Antibody substitutions against a high-potential iron-sulfur protein

A glutamine near the target's C-terminus marks this site, offering a hydrogen-bonding amide beside a patch of leucines. The target is a high-potential iron-sulfur protein from Chitinibacteraceae, and the binder is an antibody Fv. Every structure and binding outcome here is computed, and none has been measured.

Target sequence: MPTRRTFLLQTLPAASLAMVLARVVRAEDPLLAESDPDAIKLSYVADASKVDKARHPSYAAGQRCDTCELYNPPANSATGACSLIKGKQVAGAGWCDQYVP

Starting antibody: VH: EVQLVESGGGLVQPGGSLRLSCAASGFTLGNFAMNWVRQAPGKGLEWVGEIRDWDDDDTTHYAESVKGRFTISRDDSKNSLYLQMNSLKTEDTAVYYCAREFITYSPSGIPSIHYDPWGQGTTVTVSS VL: DIVMTQTPLSLSVTPGQPASISCKSSQSLLYGGVKTYLNWVLQKPGQSPQRLIYEASKRASGVPDRFSGSGSGTDFTLKISRVEAEDVGVYYCMQSLESLTFGQGTKLEIK

In silico complex, binder last:
Amino acid sequence: MPTRRTFLLQTLPAASLAMVLARVVRAEDPLLAESDPDAIKLSYVADASKVDKARHPSYAAGQRCDTCELYNPPANSATGACSLIKGKQVAGAGWCDQYVP
Amino acid sequence: EVQLVESGGGLVQPGGSLRLSCAASGFTLGNFAMNWVRQAPGKGLEWVGEIRDWDDDDTTHYAESVKGRFTISRDDSKNSLYLQMNSLKTEDTAVYYCAREFITYSPSGIPSIHYDPWGQGTTVTVSS
Amino acid sequence: DIVMTQTPLSLSVTPGQPASISCKSSQSLLYGGVKTYLNWVLQKPGQSPQRLIYEASKRASGVPDRFSGSGSGTDFTLKISRVEAEDVGVYYCMQSLESLTFGQGTKLEIK
Repeated sequence: MPTRRTFLLQTLPAASLAMVLARVVRAEDPLLAESDPDAIKLSYVADASKVDKARHPSYAAGQRCDTCELYNPPANSATGACSLIKGKQVAGAGWCDQYVP
Repeated sequence: EVQLVESGGGLVQPGGSLRLSCAASGFTLGNFAMNWVRQAPGKGLEWVGEIRDWDDDDTTHYAESVKGRFTISRDDSKNSLYLQMNSLKTEDTAVYYCAREFITYSPSGIPSIHYDPWGQGTTVTVSS
Repeated sequence: DIVMTQTPLSLSVTPGQPASISCKSSQSLLYGGVKTYLNWVLQKPGQSPQRLIYEASKRASGVPDRFSGSGSGTDFTLKISRVEAEDVGVYYCMQSLESLTFGQGTKLEIK
């Protein structure tokens, strides 16, 4: 059985040298709805300023998807991928309880 | 603040058993693959094994030196990772660390793999 | 298994002077012609390992710019441009292309 790293790396990276077509997440992919089970599991909100600090004491100002190591593409995009979410985009201004600085 | 705290280390005789715990705070363990790494006295780091995240069905893999003797598991209700060590040998004497594995993607879509945070470690001594 | 070999195994450096650590892998760590799965971690005295460098040359968040990594394929180098007292500890190279393996470690001490 292949290791996790071998399994993850089986996706061919050739597009990175010639042109980036975001095969993982595309601009057409739907935004993650806050009601989505995947969003609920992560306590995801589309607007970090609306995080309930009483329920999420780990939240601090400046924590947003677009400042999270798990976010792709770069911060100047209003939406992008998150490594924990498949097939959907997240709001760059959003937040979840799995934030990685 | 994200943290990992190992516990359960101690002195055990060869052939004995011990269960180590790794408690996570500040994040949910099941969203990430988790790894056990050990360091024998005066030696370098040695990977022990891994448990994959929920999306990979919690699949486990082990170093050959421990396969069949060690078992990794996770209790989601306690947000804790475990290492069950059976048939212990003196060469299993080490400080045991747990480490979170997380993955980032470049614009190319090729993953980068990171190991952060690491716990403080718990000491296992296997001696007669 | 991919064998990782570090040299030197120990260094003693005067504060303010540079340090350099070599790491060689038994197999290429380059995947897809694009990414190199070589990492450097530091274990300071009495502390757990912490990440320093990933993808051979990229600094982890919070790592000072006096640390730099270079190399590709099988031959890698970690450099510290000006060693400070807080840099003491054991430096490990580590490959993440397959099941993790580590170099033997390089102990850095202040002279």

Numbering is sequential along each chain. Each design is compared with its parent, the best design so far, and its substitutions carry forward only if it ranks higher.

1. Heavy-chain Ser108, in CDR-H3, grazes target Val20. What does S108M do? Predicted binding is unchanged. The longer methionine only brushes target Leu17, Leu21 and Ala22, probably burying too little of its nonpolar surface to matter.

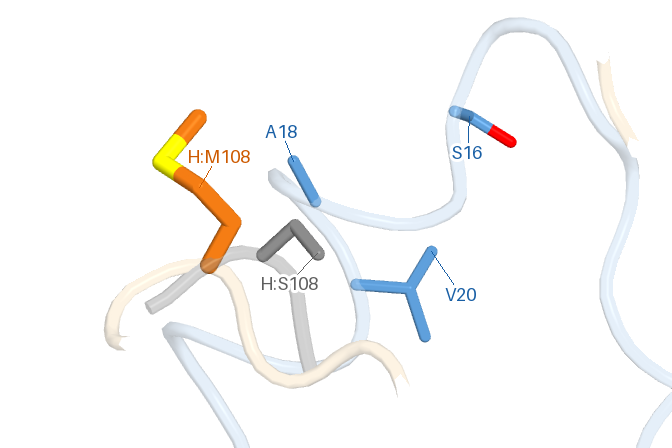
Heavy-chain S108M, with the old side chain in gray, the new one in orange, and target Ser16, Ala18 and Val20 in blue. Dashes in these pictures mark polar contacts in a single prediction; a bond that most other predictions lack is treated as absent in the text.

2. Heavy-chain Phe32, in CDR-H1, rests against target Leu70, Leu84 and Gln98, while light-chain Val34, in CDR-L1, meets target Leu17. How does F32S+V34A fare? It ranks far lower, and the antibody can no longer be placed reliably on the target. Both side chains shrink, so lost hydrophobic packing is a plausible cause, though neither substitution can be blamed alone.

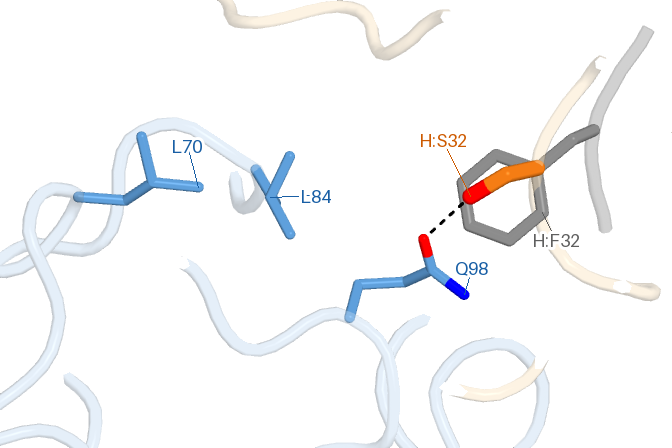
Heavy-chain F32S with target Leu70, Leu84 and Gln98.

3. What follows from heavy-chain I113Y, where the CDR-H3 isoleucine lies against target Arg5? Predicted affinity rises, and this design becomes the parent. Tyrosine keeps that contact, and its ring and hydroxyl may suit arginine better than an aliphatic group does. Elsewhere, heavy-chain His61 meets target Thr3, and heavy-chain Tyr105 gains packing and a hydrogen bond with target Arg23.

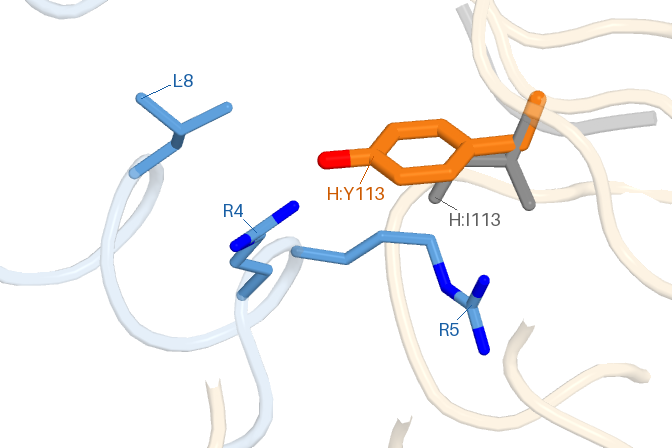
Heavy-chain I113Y with target Arg4, Arg5 and Leu8.

4. Heavy-chain Phe27, in CDR-H1, skims target Gln98, and heavy-chain Pro107, in CDR-H3, skims target Val24 and Asn72. Where does F27Y+P107Q rank? It comes out about level with the parent. The tyrosine stays peripheral, while the glutamine hydrogen-bonds to target Asn72 and the backbone of Pro73. These bonds may only repay the cost of displacing water, and heavy-chain His61 loses target Thr3.

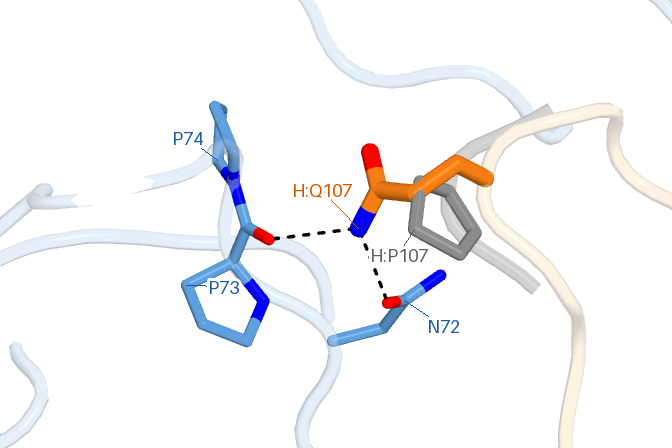
Heavy-chain P107Q with target Asn72, Pro73 and Pro74.

5. Heavy-chain Tyr105, in CDR-H3, lies against target Arg23 and Ser83 and hydrogen-bonds to that arginine. Light-chain Glu98, in CDR-L3, has a backbone hydrogen bond with target Arg5. What comes of Y105R+E98Y? Predicted binding is reduced. The new arginine retains a backbone bond with target Asn72 but puts positive charge beside Arg23, while the new tyrosine trades target Arg5 for Phe7. Repulsion is a likely contributor, although the substitutions are not separated.

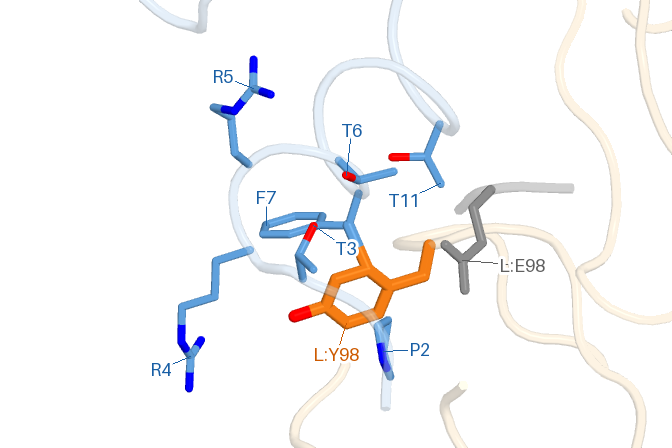
Light-chain E98Y with target residues including Arg5 and Phe7.

6. Heavy-chain Tyr113 leans on target Arg5. How does Y113E compare? Predicted affinity holds steady. In a shifted pose, the glutamate forms a salt bridge with target Arg5 and touches Leu8, while heavy-chain Asp56 loses its bridge to target Arg4. Glutamate and tyrosine may be comparable ways to partner an arginine.

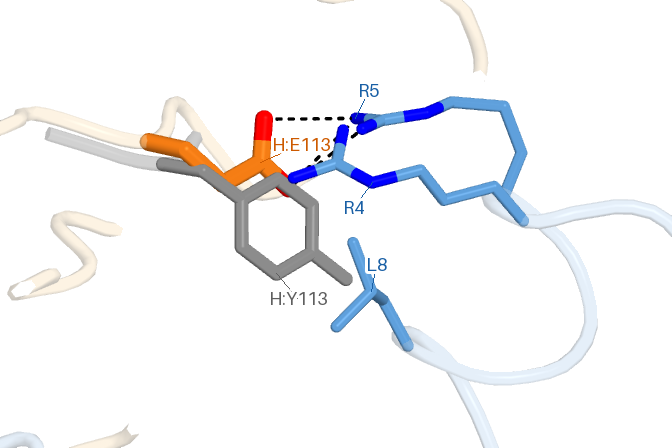
Heavy-chain Y113E with target Arg4, Arg5 and Leu8.

7. What happens with light-chain S96D, at a CDR-L3 serine that just reaches target Arg5? The ranking hardly moves. The aspartate finds no lasting partner, the pose shifts, and heavy-chain Asp56 and Glu101 lose their salt bridges to target Arg4 and Arg5. Heavy-chain Arg52 also moves away from target Arg5, and that relief of repulsion may compensate.

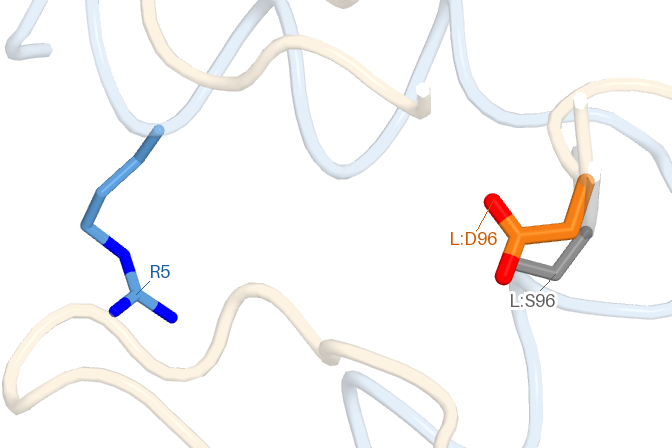
Light-chain S96D with target Arg5.

8. Light-chain Glu98 has its backbone hydrogen bond with target Arg5. Does shortening it through E98D matter? By the model, this design is about as likely to bind as the parent. The aspartate loses the bond and only grazes target Thr3 and Thr6, while heavy-chain Arg52 settles against target Arg4. The bond appears dispensable.

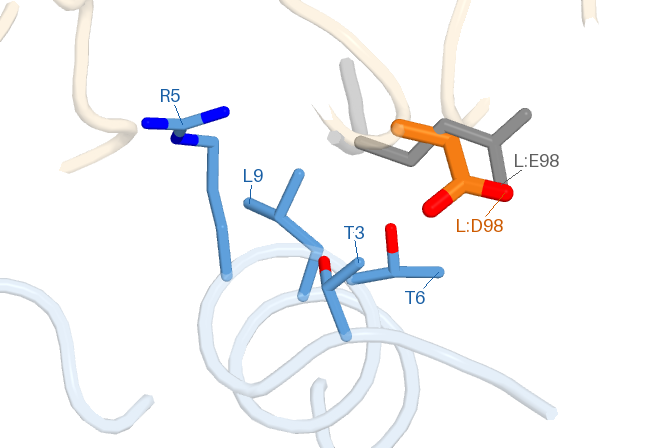
Light-chain E98D with target Thr3, Arg5, Thr6 and Leu9.

9. Heavy-chain Trp54, in CDR-H2, presses against target Lys41, as heavy-chain Tyr113 does against target Arg5. What is the effect of W54D+Y113I? Predicted affinity falls sharply. The aspartate makes no stable contact, despite the lysine's opposite charge. The isoleucine touches target Arg5 and Leu8, and heavy-chain Tyr105 loses its packing with target Arg23 and Ser83. Design 3 suggests that isoleucine explains part of the drop, and losing the broad tryptophan ring may add to it.

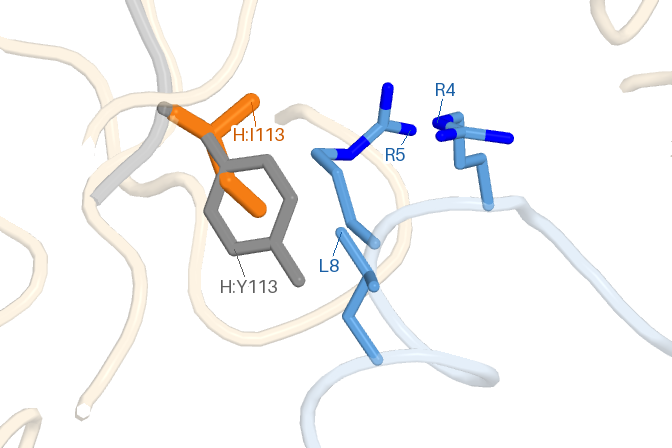
Heavy-chain Y113I with target Arg4, Arg5 and Leu8.

10. Light-chain Gly33, in CDR-L1, has no consistent contact with the target. What does G33W bring? It leaves predicted binding where it was. Tryptophan finds no steady partner either, so its added surface presumably goes unused.

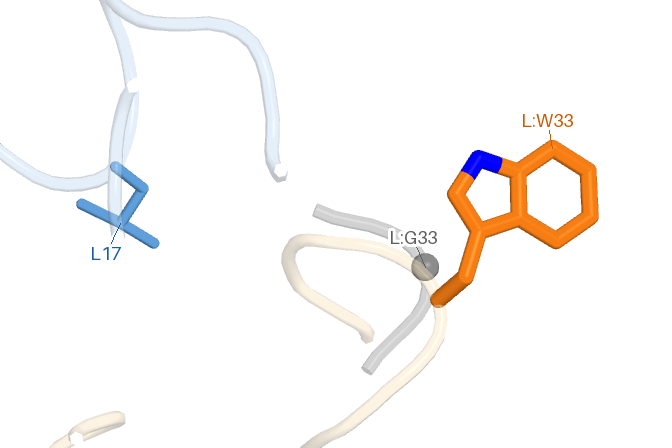
Light-chain G33W with target Leu17.

11. Heavy-chain Asn31, in CDR-H1, hydrogen-bonds to target Gln98. What does N31W bring? The design ranks higher and becomes the parent. Tryptophan spreads across target Lys41, Leu42, Leu84 and Gln98, and covering their nonpolar surfaces probably outweighs the lost hydrogen bond. Heavy-chain Asp55 also gains a salt bridge with target Lys86, although heavy-chain Tyr105 and light-chain Tyr31 lose hydrogen bonds to target Arg23 and the Leu9 backbone, respectively.

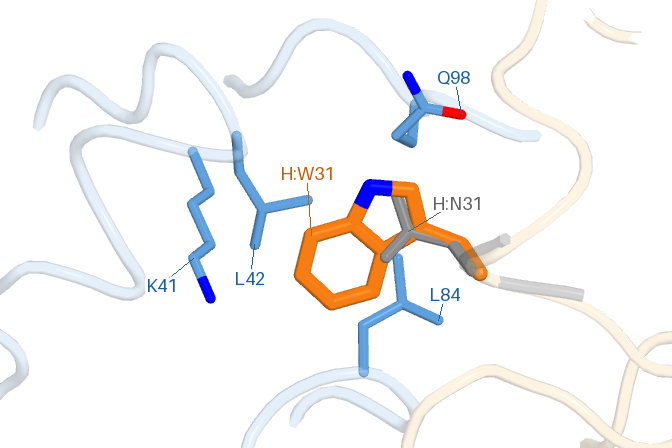
Heavy-chain N31W with target Lys41, Leu42, Leu84 and Gln98.

12. Heavy-chain Phe27 lightly touches target Gln98, and heavy-chain Glu50, in CDR-H2, grazes target Thr3. How does F27L+E50Q fare? Predicted binding is improved, and both substitutions carry forward. The leucine remains marginal, and the glutamine has no steady contact. As the pose shifts, heavy-chain Trp31 reaches target Asp38, heavy-chain Phe32 meets target Gln98, and heavy-chain Glu101 loses its salt bridge to target Arg5. The benefit may be indirect and cannot be assigned to either substitution.

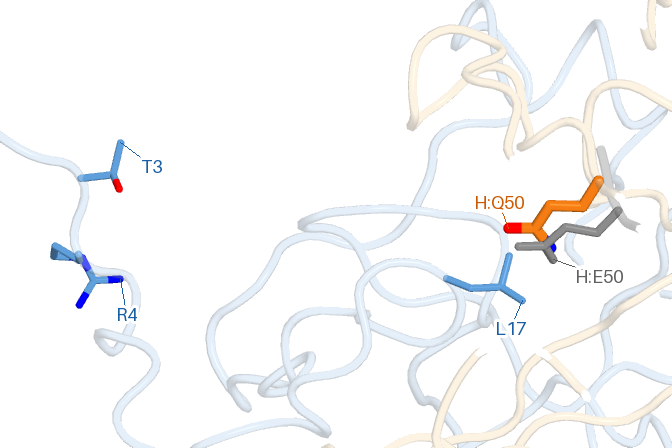
Heavy-chain E50Q with target Thr3, Arg4 and Leu17.

13. Heavy-chain Phe32 sits against target Leu84 and Gln98, whereas light-chain Leu97, in CDR-L3, has no regular partner. What results from F32I+L97M? The model finds this design much less likely to bind and gives no dependable pose. As in design 2, the phenylalanine is gone, which suggests that neither serine nor branched isoleucine can replace its flat ring. Both designs also alter the light chain, so doubt remains.

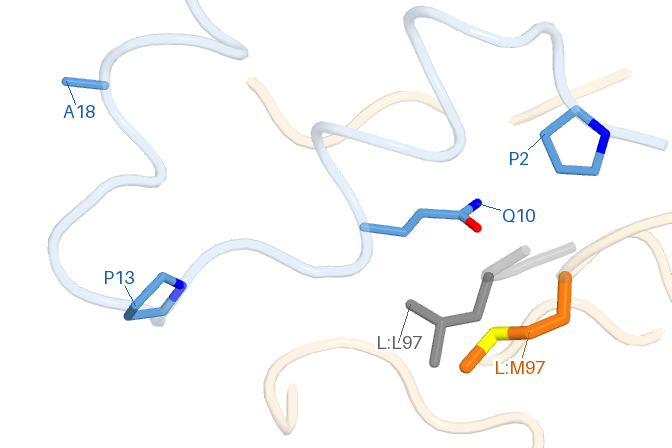
Light-chain L97M with target Pro2, Gln10, Pro13 and Ala18.

14. Heavy-chain Trp31 covers target Asp38, Lys41, Leu42, Leu84 and Gln98. What does W31N do in this parent? Predicted affinity falls. In a shifted pose, asparagine touches target Leu84 and hydrogen-bonds to Gln98 but leaves the rest of the patch. Together with design 11, this points to broad coverage being worth more here than the polar bond.

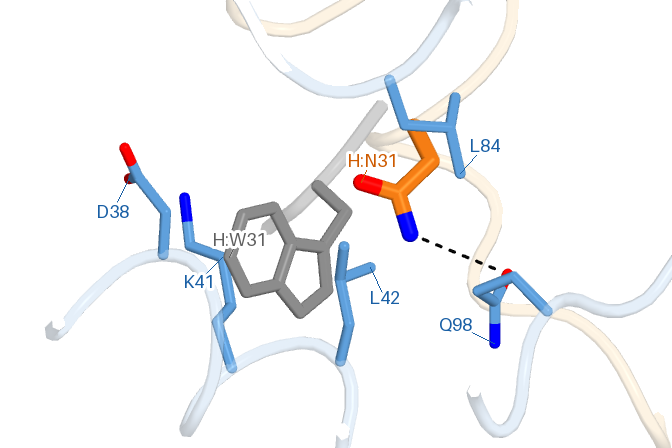
Heavy-chain W31N with target Asp38, Lys41, Leu42, Leu84 and Gln98.

15. Heavy-chain Ser106, in CDR-H3, shares a backbone hydrogen bond with target Asn72. Where does S106D rank? It roughly ties with the parent. The pose moves but the bond persists, probably because it depends little on the side chain.

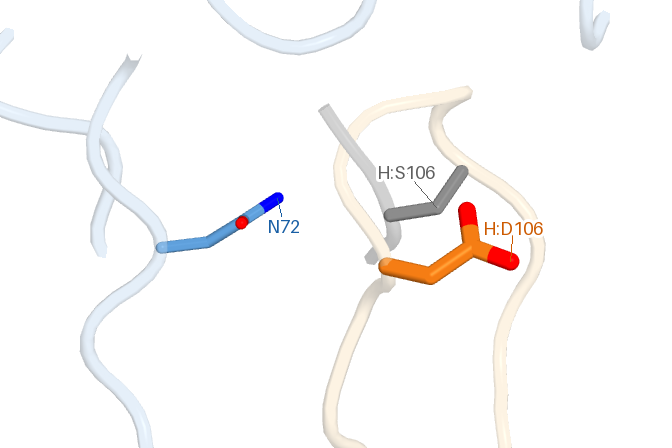
Heavy-chain S106D with target Asn72.

16. Neither heavy-chain Gln50 nor light-chain Ser99, in CDR-L3, contacts the target steadily. What follows from Q50E+S99G? Predicted binding is essentially unchanged. The pose shifts, with the glutamate brushing target Phe7 and the glycine brushing Thr6 and Phe7. This hints that the glutamine from design 12 is not essential, though the accompanying substitution could mask its effect.

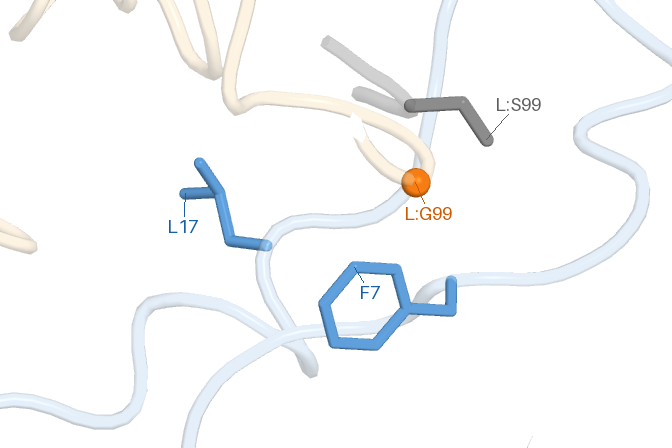
Light-chain S99G with target Phe7 and Leu17.

17. Light-chain Tyr31, in CDR-L1, lies against target Thr11 and Leu12 and hydrogen-bonds to the latter's backbone. How does Y31M compare? Predicted affinity stays about the same. Methionine meets target Leu9 in a shifted pose, while target Arg5 gains a salt bridge with heavy-chain Glu101 and a backbone hydrogen bond with light-chain Ser96. These contacts may offset those lost.

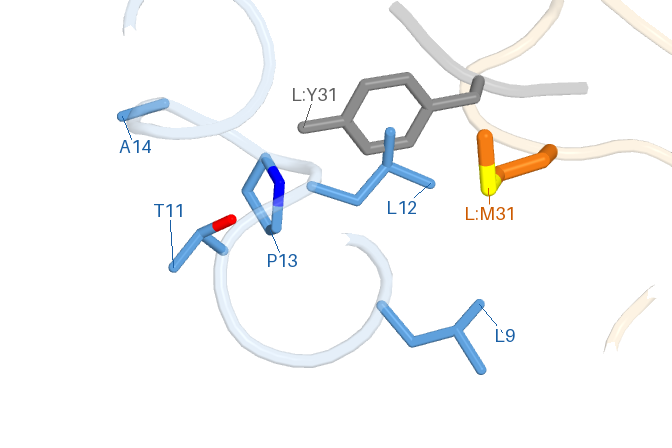
Light-chain Y31M with target residues including Leu9, Thr11 and Leu12.

The best overall is design 12, carrying heavy-chain F27L+N31W+E50Q+I113Y. It ranks far higher than the start, and its interface is predicted with moderate confidence.

Final antibody: VH: EVQLVESGGGLVQPGGSLRLSCAASGLTLGWFAMNWVRQAPGKGLEWVGQIRDWDDDDTTHYAESVKGRFTISRDDSKNSLYLQMNSLKTEDTAVYYCAREFITYSPSGIPSYHYDPWGQGTTVTVSS VL: DIVMTQTPLSLSVTPGQPASISCKSSQSLLYGGVKTYLNWVLQKPGQSPQRLIYEASKRASGVPDRFSGSGSGTDFTLKISRVEAEDVGVYYCMQSLESLTFGQGTKLEIK

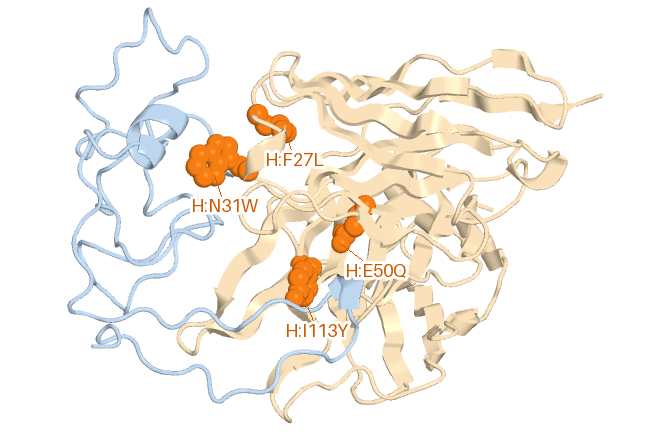
The whole final complex, with the target in pale blue, the antibody in pale orange, and side chains that differ from the start as orange spheres.

The predictions favor large aromatic side chains over the target surface around Lys41, Leu42, Leu84 and Gln98. Heavy-chain Trp31 has the clearest support, while the evidence for heavy-chain Phe32 and Trp54 comes from paired substitutions. At heavy-chain position 113, tyrosine or glutamate is preferred to isoleucine, although the tyrosine is not among the final firm contacts. Heavy-chain Leu27 and Gln50 are favored as a pair.

The modelled interface also uses positions that are never varied. Heavy-chain Thr28 hydrogen-bonds to target Gln98, and heavy-chain Phe102 covers target Glu69, Leu70 and Val100. Salt bridges join heavy-chain Asp55 to target Lys86 and light-chain Arg51 to target Glu69.

The predictions argue against removing the aromatic rings at heavy-chain positions 31, 32 and 54, and probably against placing positive charge beside target Arg23. They show little reward for extra bulk at the rim or for added negative charge near the target's N-terminal arginines.